Interviewer: The target is an ArsR family transcriptional regulator from Pseudomonadota, with this sequence: MTYSESVAADRRLLILRALRESHEYTAAARLLRVFLGSFGRPVSADLVESELAWLAEQGLVTIRAGGETIATLTPRGADAANGLTRVPGVRRPEPGE

The starting antibody Fv is: VH: QVQLQESGPGLVKPSETLSLTCTVSGFPVRNAFWHWVRQAPGKGLEWLGVIMVGRRTQYNTPFTSRLTISVDTSKNQFSLKLSSVTAADTAVYYCAREEDESLDHWGQGTLVTVSS VL: EIVLTQSPDFQSVTPKEKVTITCRASQSVRKHLHWYQQKPDQSPKLLIKHASTLESGIPSRFSGSGSGTDFTLTINSLEAEDAATYYCQQNYDAPLTFGQGTKLEIK

Folding the sequences together gives this model.
């Protein structure tokens, strides 16, 4: 695993965690970007969109397109966020995360 | 505002352990990746290693047997220990924060001289 | 290990001229290349991230371009305060590596 892959894996876990804590497990990409920034990982809007597309390809989120991208956590995405399943490309949570 | 400050002894004897601490203010140490980078006098920058969320570390290959990076969340600090030092370890040591995949905040640096 | 080779090692330049510094990676780092400025007796300062994104607070005379193996830092109208050593750095793969540096001096 390259260093850049490790950094992306960490960011993807944070997105899944944000959705797990969101109302109806759903959030707009803009709000997910704010969340990443509050955890010291500010990123461009394009990068957030790219990560959500990747997570959707893995079945970890679903995406509703429109004026703004809306992501919803799937049961498999929740399992990944809780460390109950291993998904290559997503960091495993530590105890207490 | 995020600030990083290196501290530790400026002189270390050969074969002993170099120990430095980076004190982080304005940001929780738990919430970022933290790097050590050094610069020998008149030379370029050399990456030593990183400690990531969950205390995972990666070290530059020459240092894997001698380097330990650790974090103390209660003091909002992270640390470097480099064992068995020689004159080749004389350098300015920097701590740095990784944000958005780049090193956006650096400490002011501290010179460590390895000499008898 | 990914080696970054900068060119030139040293350049003496006249104010207001355009300066170009190159960084060549021994293998593709995609866009995972960043540029730092280091003035004498100071810490490095992030200028450009992801090859071309200007860091907040950096003057617009600085720009970056490239992808893969060939990257360029440009200073469009050099100012006296830009006298420094410039480093490229990759974080595509560990170990993270820096170029050897390019020192700019004012004539």
């Amino acid at each position: 695993m390259t260093y850049s892959e490790s950094v992306a894996a960490d960011r993807r876990l944070l997105i899944l965690r944000a959705l797990r804590e969101s109302h109806e497990y759903t959030a707009a990409a803009r709000l997910l970007r704010v969340f990443l920034g509050s955890f010291g990982r500010p990123v461009s809007a394009d990068l957030v969109e790219s990560e959500l597309a990747w997570l959707a390809e893995q079945g970890l989120v679903t995406i509703r397109a429109g004026g703004e991208t809306i992501a919803t956590l799937t049961p498999r995405g929740a399992d990944a966020a809780n460390g109950l399943t291993r998904v290559p490309g997503v960091r495993r949570p530590e105890p207490g995360e | 505002q995020v600030q990083l400050q290196e501290s530790g002894p400026g002189l270390v004897k050969p074969s002993e352990t170099l120990s430095l601490t980076c004190t982080v203010s304005g940001f929780p140490v738990r919430n970022a990746f933290w790097h050590w980078v050094r610069q020998a006098p008149g030379k370029g920058l050399e990456w030593l290693g990183v400690i990531m969320v969950g205390r995972r570390t990666q070290y530059n290959t020459p240092f894997t047997s001698r380097l330990t990076i650790s974090v103390d969340t209660s003091k909002n600090q992270f640390s470097l220990k480099l064992s068995s030092v020689t004159a080749a370890d004389t350098a300015v040591y920097y701590c740095a924060r990784e944000e958005d995949e780049s090193l956006d905040h650096w400490g002011q640096g501290t010179l460590v001289t390895v000499s008898s | 290990e990914i080696v970054l080779t900068q060119s030139p090692d040293f350049q003496s330049v006249t104010p207001k001229e355009k300066v170009t510094i190159t960084c060549r990676a021994s293998q593709s780092v995609r866009k995972h290349l960043h540029w730092y400025q280091q003035k004498p007796d100071q810490s490095p300062k992030l200028l450009i991230k992801h090859a071309s994104t200007l860091e907040s607070g950096i003057p617009s005379r600085f720009s970056g371009s490239g992808s893969g193996t060939d990257f360029t830092l440009t200073i469009n109208s050099l100012e006296a305060e830009d006298a420094a050593t410039y480093y490229c750095q990759q974080n595509y793969d560990a170990p993270l590596t820096f170029g050897q540096g390019t020192k700019l001096e004012i004539k």

All structures and binding outcomes here are computed predictions, not measurements.

Numbering sequentially along each chain, what happens with heavy Val50Ile?

Designer: Predicted affinity falls sharply, so the start remains the parent sequence. Heavy Val50, in CDR-H2, only grazes target Tyr3, and with isoleucine the antibody has no reliable placement. The extra methyl group may crowd the space around that tyrosine.

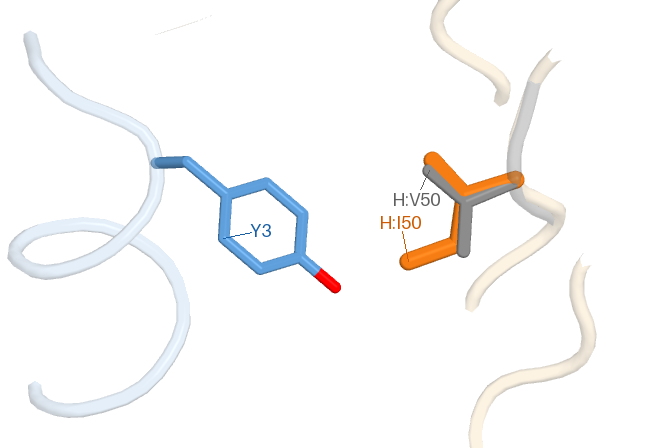
Heavy Val50Ile is overlaid on the parent pose, with the old side chain gray, the new one orange and target Tyr3 blue. In every panel, a dashed line is a polar contact in that particular model; the text counts only contacts that most of the models share.

Interviewer: What about heavy Val53Asn?

Designer: Predicted affinity rises, and this variant becomes the parent sequence. The CDR-H2 valine rests against target Arg91, whereas asparagine hydrogen-bonds to target Asp10 and Arg41. An amide can both donate and accept hydrogen bonds, which probably suits this charged patch better.

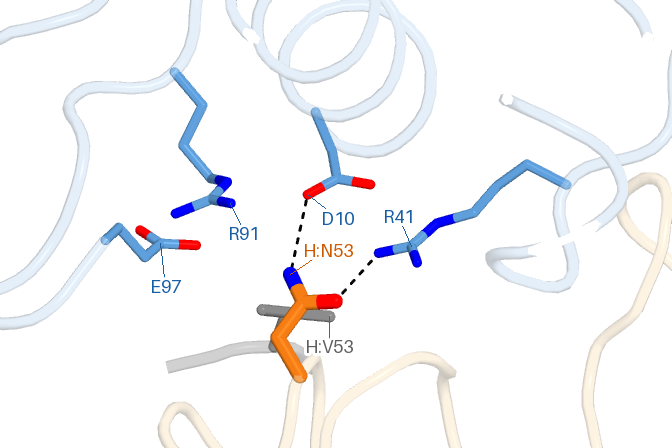
Heavy Val53Asn is shown with target Asp10, Arg41, Arg91 and Glu97.

Interviewer: And heavy Phe27Val together with heavy Glu99Ile?

Designer: The pair lowers predicted affinity and is dropped. Heavy Phe27, in CDR-H1, lies against target Phe39 and Gly40, contacts that valine loses. In CDR-H3, isoleucine meets target Pro42 as glutamate does. The missing ring is a plausible cause, but either change could contribute.

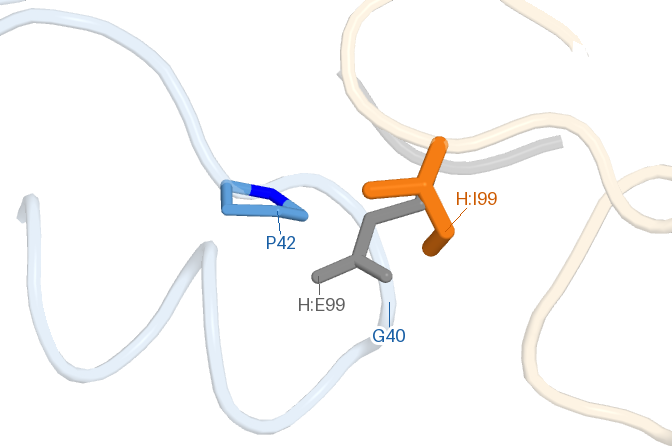
Heavy Glu99Ile is shown with target Gly40 and Pro42.

Interviewer: How does light Leu96Pro fare?

Designer: Predicted affinity falls steeply, so leucine stays. It sits in CDR-L3 against target Tyr3, while the proline variant yields no trustworthy complex. Proline may remove that hydrophobic support, distort the loop, or both.

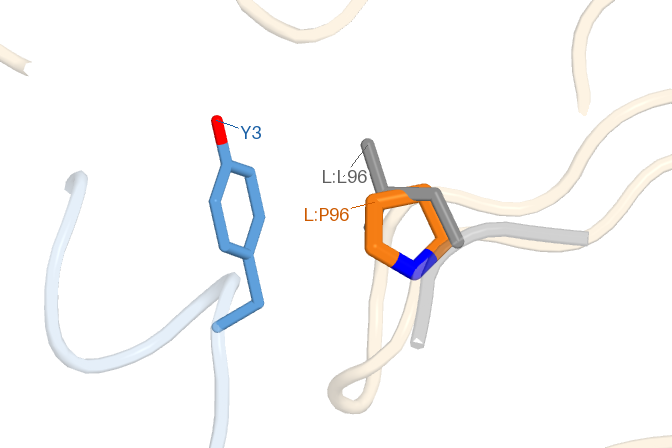
Light Leu96Pro is overlaid on the parent pose beside target Tyr3.

Interviewer: What does light Asp93Arg do?

Designer: Predicted affinity is about level, and the parent sequence is kept. The CDR-L3 aspartate touches target Thr2 and hydrogen-bonds to the backbone of target Tyr3. Arginine keeps only the Thr2 contact, and neighbouring light Tyr92 loses a hydrogen bond to target Ser4. The position seems to tolerate either charge.

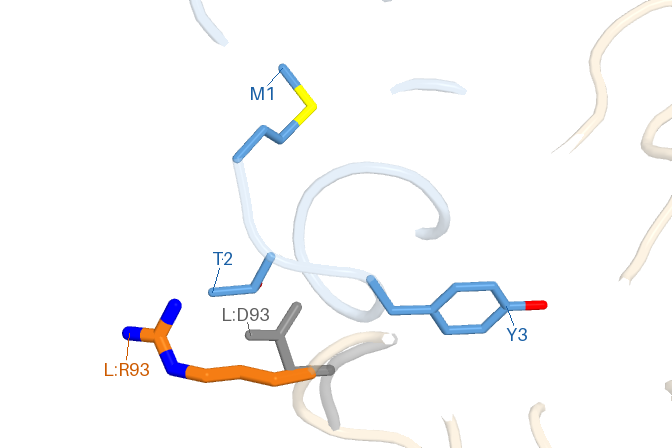
Light Asp93Arg is shown with target Met1, Thr2 and Tyr3.

Interviewer: Suppose heavy Val50Ile comes with light Tyr92Phe?

Designer: There is a large fall in predicted affinity, and neither is kept. Light Tyr92 lies against target Thr2 and bonds through its backbone to target Tyr3 and Ser4, which phenylalanine could in principle also do. The variant cannot be placed with confidence, but heavy Val50Ile has that effect alone, so this says little about phenylalanine.

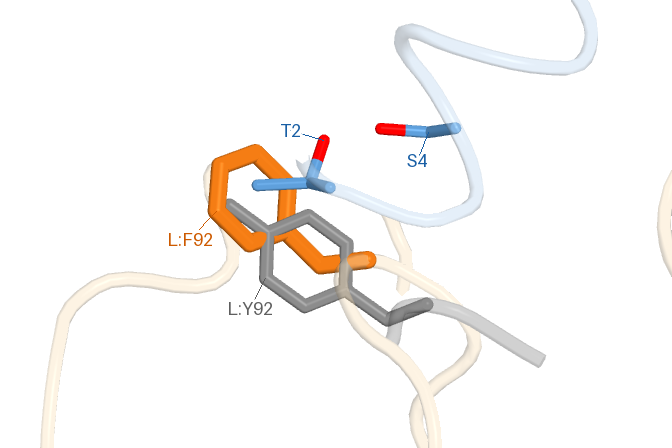
Light Tyr92Phe is shown with target Thr2 and Ser4.

Interviewer: What about heavy Arg56Tyr with heavy Glu101Leu?

Designer: Predicted affinity falls far below that of the parent sequence, which stands. Heavy Arg56, in CDR-H2, forms a salt bridge with target Glu94, though it also touches the like-charged target Arg91. Heavy Glu101, in CDR-H3, contacts target Val7 and pairs with target Arg11. The variant's binding mode is uncertain. Neutral replacements cannot form either salt bridge, a likely cost, but their effects are not separated.

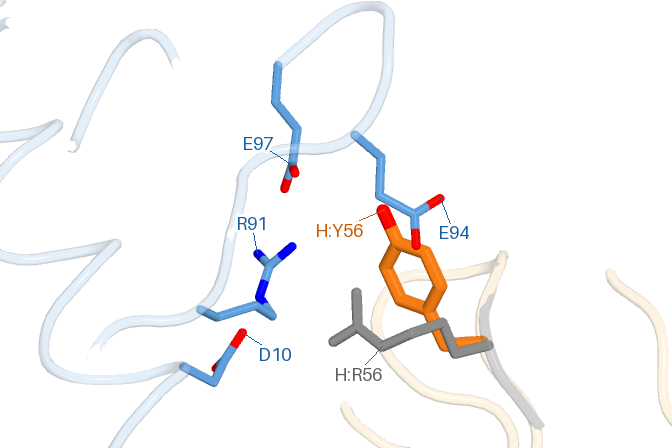
Heavy Arg56Tyr is overlaid on the parent pose with target Asp10, Arg91, Glu94 and Glu97.

Interviewer: And heavy Glu98Met?

Designer: Predicted affinity drops heavily, so glutamate stays. This CDR-H3 residue both presses against target Tyr3 and hydrogen-bonds to it, and no dependable pose emerges with methionine. Since methionine is similar in length, the carboxylate is probably what matters.

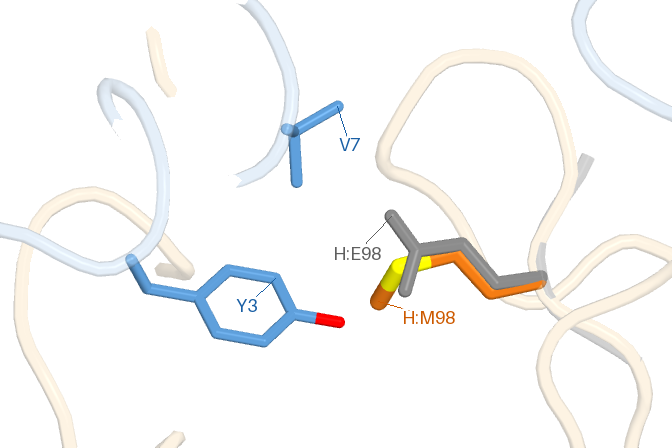
Heavy Glu98Met is overlaid on the parent pose with target Tyr3 and Val7.

Interviewer: Next door, how does heavy Glu99Arg do?

Designer: It lowers predicted affinity and is set aside. Glutamate touches target Pro42, and arginine keeps that contact while adding target Gly40. The contacts alone do not explain the fall.

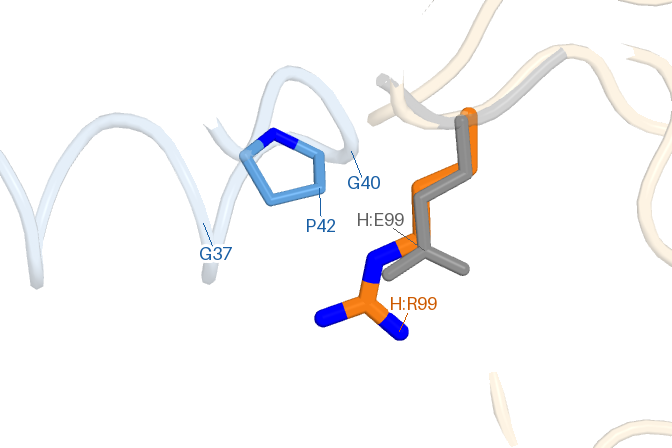
Heavy Glu99Arg is shown with target Gly37, Gly40 and Pro42.

Interviewer: What follows from heavy Phe27Tyr?

Designer: Predicted affinity falls, and phenylalanine is retained. Its ring sits against target Phe39 and Gly40, while tyrosine holds no consistent contact. The added hydroxyl may be hard to accommodate on that largely nonpolar surface.

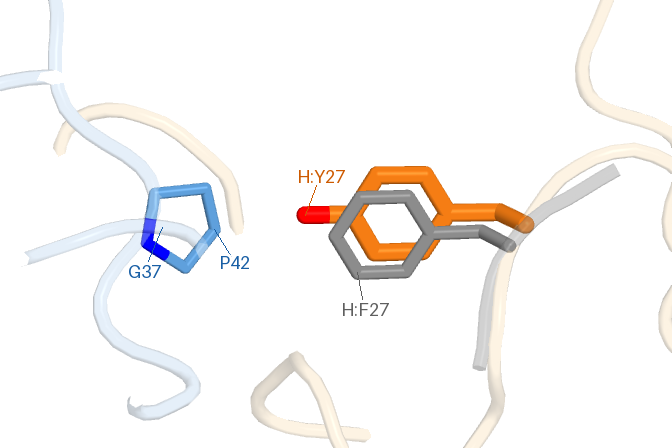
Heavy Phe27Tyr is shown with target Gly37 and Pro42, with the parent antibody overlaid on the new pose.

Interviewer: And heavy Asp100Ile?

Designer: Predicted affinity falls a long way, leaving the parent sequence in place. The CDR-H3 aspartate contacts target Pro42, and the isoleucine variant has no convincing pose. A branched hydrophobic residue may disturb the loop or remove a useful charge near the target's arginines.

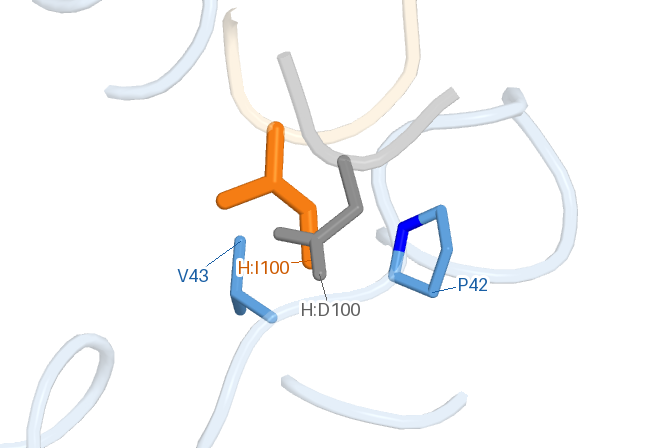
Heavy Asp100Ile is shown with target Pro42 and Val43.

Interviewer: What happens with heavy Val50Phe plus light Leu96Asp?

Designer: Predicted affinity plunges, and both are discarded. The original residues both border target Tyr3, valine lightly and leucine more closely. The variant's contacts cannot be read reliably, but added bulk on one side or a charge on the other could spoil the tyrosine's pocket.

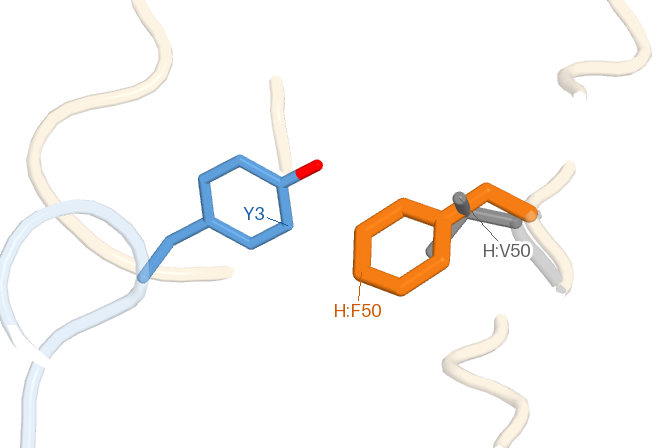
Heavy Val50Phe is overlaid on the parent pose beside target Tyr3.

Interviewer: How about light Asn91Gly?

Designer: This raises predicted affinity and joins the parent sequence. The CDR-L3 asparagine presses on target Tyr3, whereas glycine only brushes target Tyr3 and Ser4. Elsewhere, heavy Asp100 leaves target Pro42 and takes over the salt bridge to target Arg11 from heavy Glu101, which now touches target Ser4. Heavy Arg56 also settles against target Glu94. Removing the side chain may give the neighbouring loops room to fit better.

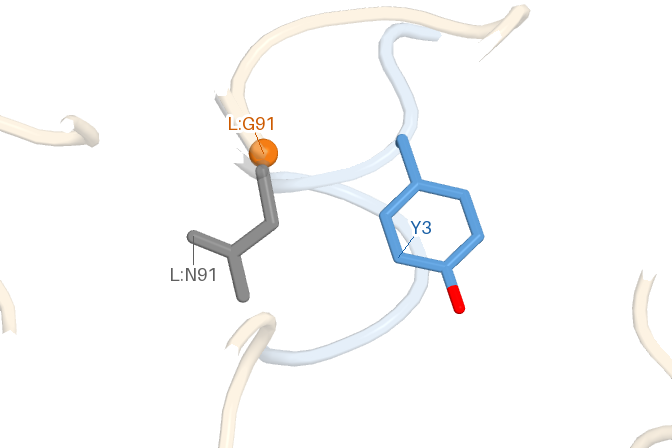
Light Asn91Gly is shown with target Tyr3.

Interviewer: From there, what do heavy Arg56Glu and light Gly91Gln do?

Designer: Predicted affinity falls sharply, so neither carries forward. Heavy Arg56 pairs with target Glu94, but glutamate, which would tend to repel it, finds no lasting contact. Heavy Arg55 also loses its salt bridge to target Glu97. Light Gln91 restores close contact with target Tyr3, and target Arg11 switches back from heavy Asp100 to heavy Glu101. Charge reversal and restored bulk could both contribute.

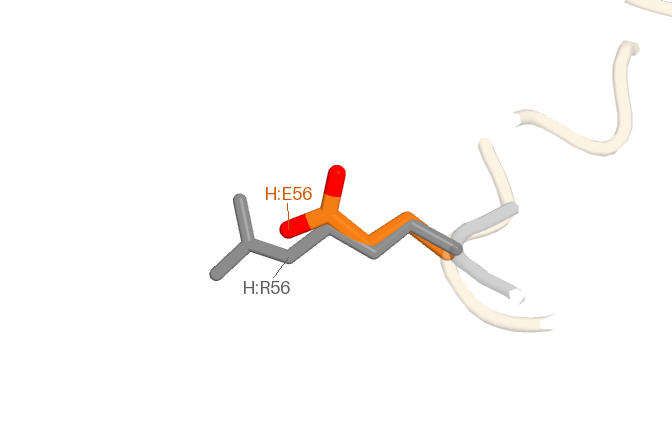
Heavy Arg56Glu is shown with the parent antibody overlaid on the new pose and no target residue close enough to draw.

Interviewer: And heavy Phe33Ser with heavy Glu99Asp?

Designer: Predicted affinity goes down, and the parent sequence stays. Heavy Phe33, in CDR-H1, lies against target Asp10, while serine merely skims target Arg41. Heavy Asp99 keeps the contact with target Pro42. The hydrogen bond from heavy His35 to target Tyr3 disappears, as does the salt bridge from heavy Arg55 to target Glu97. Losing the ring may loosen the site, though the shorter acid could share the blame.

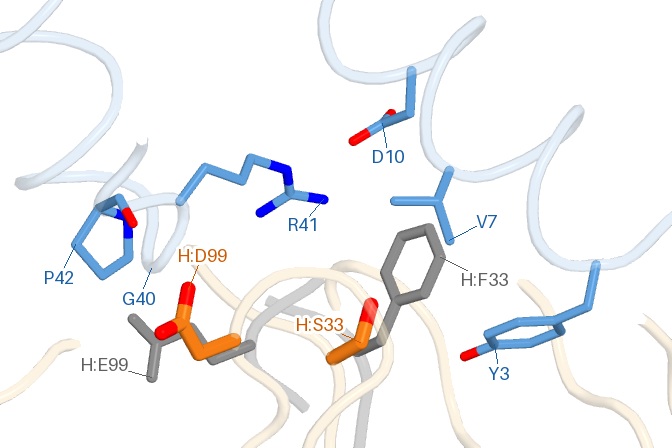
Heavy Glu99Asp and Phe33Ser are shown with target Tyr3, Val7, Asp10, Gly40, Arg41 and Pro42.

Interviewer: What about heavy Pro28Ser with heavy Asp104Gln?

Designer: Predicted affinity rises, and both enter the parent sequence. Neither position, in CDR-H1 and CDR-H3 respectively, touches the target consistently before or after. Light Ala94 gains a contact with target Tyr3. An indirect effect on loop shape is possible, but the contacts do not show how it would arise or which change matters.

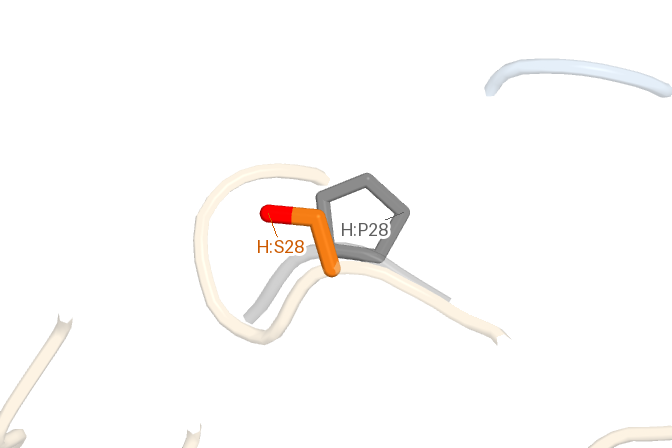
Heavy Pro28Ser is shown with no target residue close enough to draw.

Interviewer: How does heavy Phe27Arg compare?

Designer: It brings a steep fall in predicted affinity and is rejected. Phenylalanine now covers target Ser38, Phe39 and Gly40, whereas arginine only grazes target Gly37, Ser38 and Gly40. Together with the valine and tyrosine variants, this suggests a preference for a large, wholly nonpolar ring.

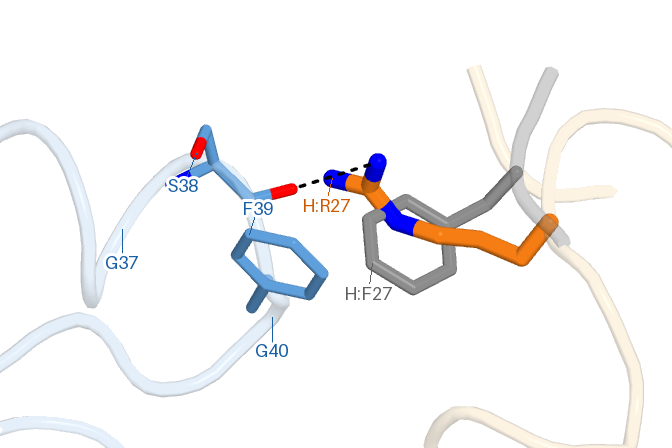
Heavy Phe27Arg is shown with target Gly37, Ser38, Phe39 and Gly40.

Interviewer: And light His32Ser?

Designer: Predicted affinity is essentially unchanged, so histidine stays. In CDR-L1 it rests against target Ser4, while serine hydrogen-bonds to that residue, as heavy Glu101 and the light Gly91 backbone now do. However, light Tyr92 loses hydrogen bonds to target Thr2 and Ser4, and light Ala94 loses target Tyr3. The gains and losses appear to cancel.

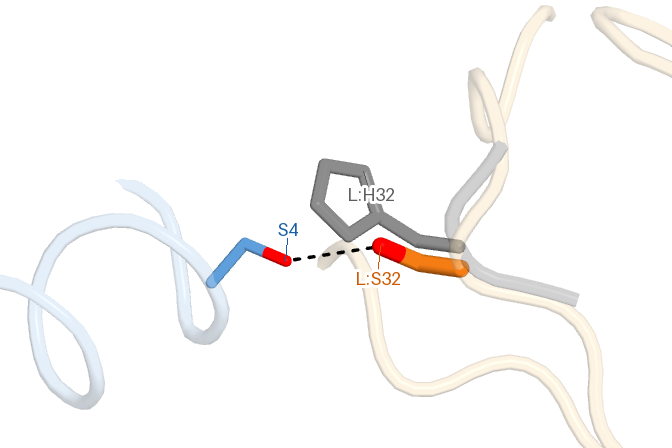
Light His32Ser is shown with target Ser4.

Interviewer: Which design ranks best overall?

Designer: The one combining heavy Pro28Ser, Val53Asn and Asp104Gln with light Asn91Gly, whose predicted affinity is far above that of the start. Its sequence is: VH: QVQLQESGPGLVKPSETLSLTCTVSGFSVRNAFWHWVRQAPGKGLEWLGVIMNGRRTQYNTPFTSRLTISVDTSKNQFSLKLSSVTAADTAVYYCAREEDESLQHWGQGTLVTVSS VL: EIVLTQSPDFQSVTPKEKVTITCRASQSVRKHLHWYQQKPDQSPKLLIKHASTLESGIPSRFSGSGSGTDFTLTINSLEAEDAATYYCQQGYDAPLTFGQGTKLEIK

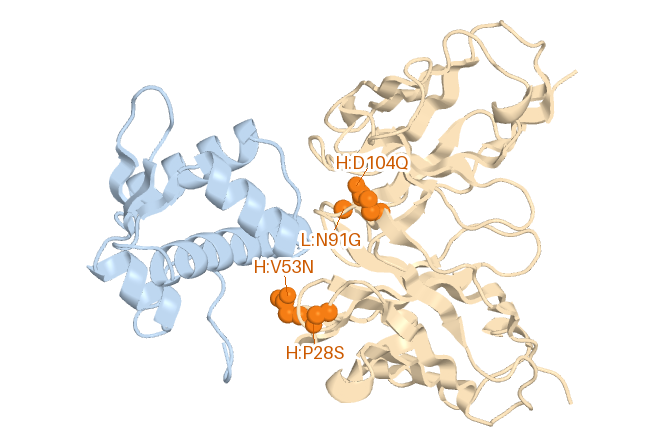
The final complex is shown with the target pale blue, the antibody pale orange and the side chains that differ from the start as orange spheres.

Interviewer: So what does this target want from a binder?

Designer: The predictions favor a snug but uncrowded pocket for target Tyr3. Heavy His35 and Glu98 supply hydrogen bonds, light Leu96 supplies hydrophobic support, and heavy Val50 and light Gly91 appear to leave room. The light Tyr92 backbone holds the adjoining target residues.

Beyond that pocket, they favor phenylalanine at heavy 27 against target Ser38 to Gly40, and asparagine at heavy 53 for target Asp10 and Arg41. In CDR-H3, they favor heavy Glu99 beside target Pro42 and heavy Asp100 facing target Arg11. Heavy Arg56 opposite target Glu94 also looks useful, as do heavy Phe33, Glu101, Ser28 and Gln104, though that evidence comes only from paired changes.

Light 32 and 93 show some tolerance. The predictions argue against enlarging heavy 50, putting proline at light 96, making heavy 27 polar or charged, and trading the contacting CDR-H3 acids for hydrophobic or positive side chains.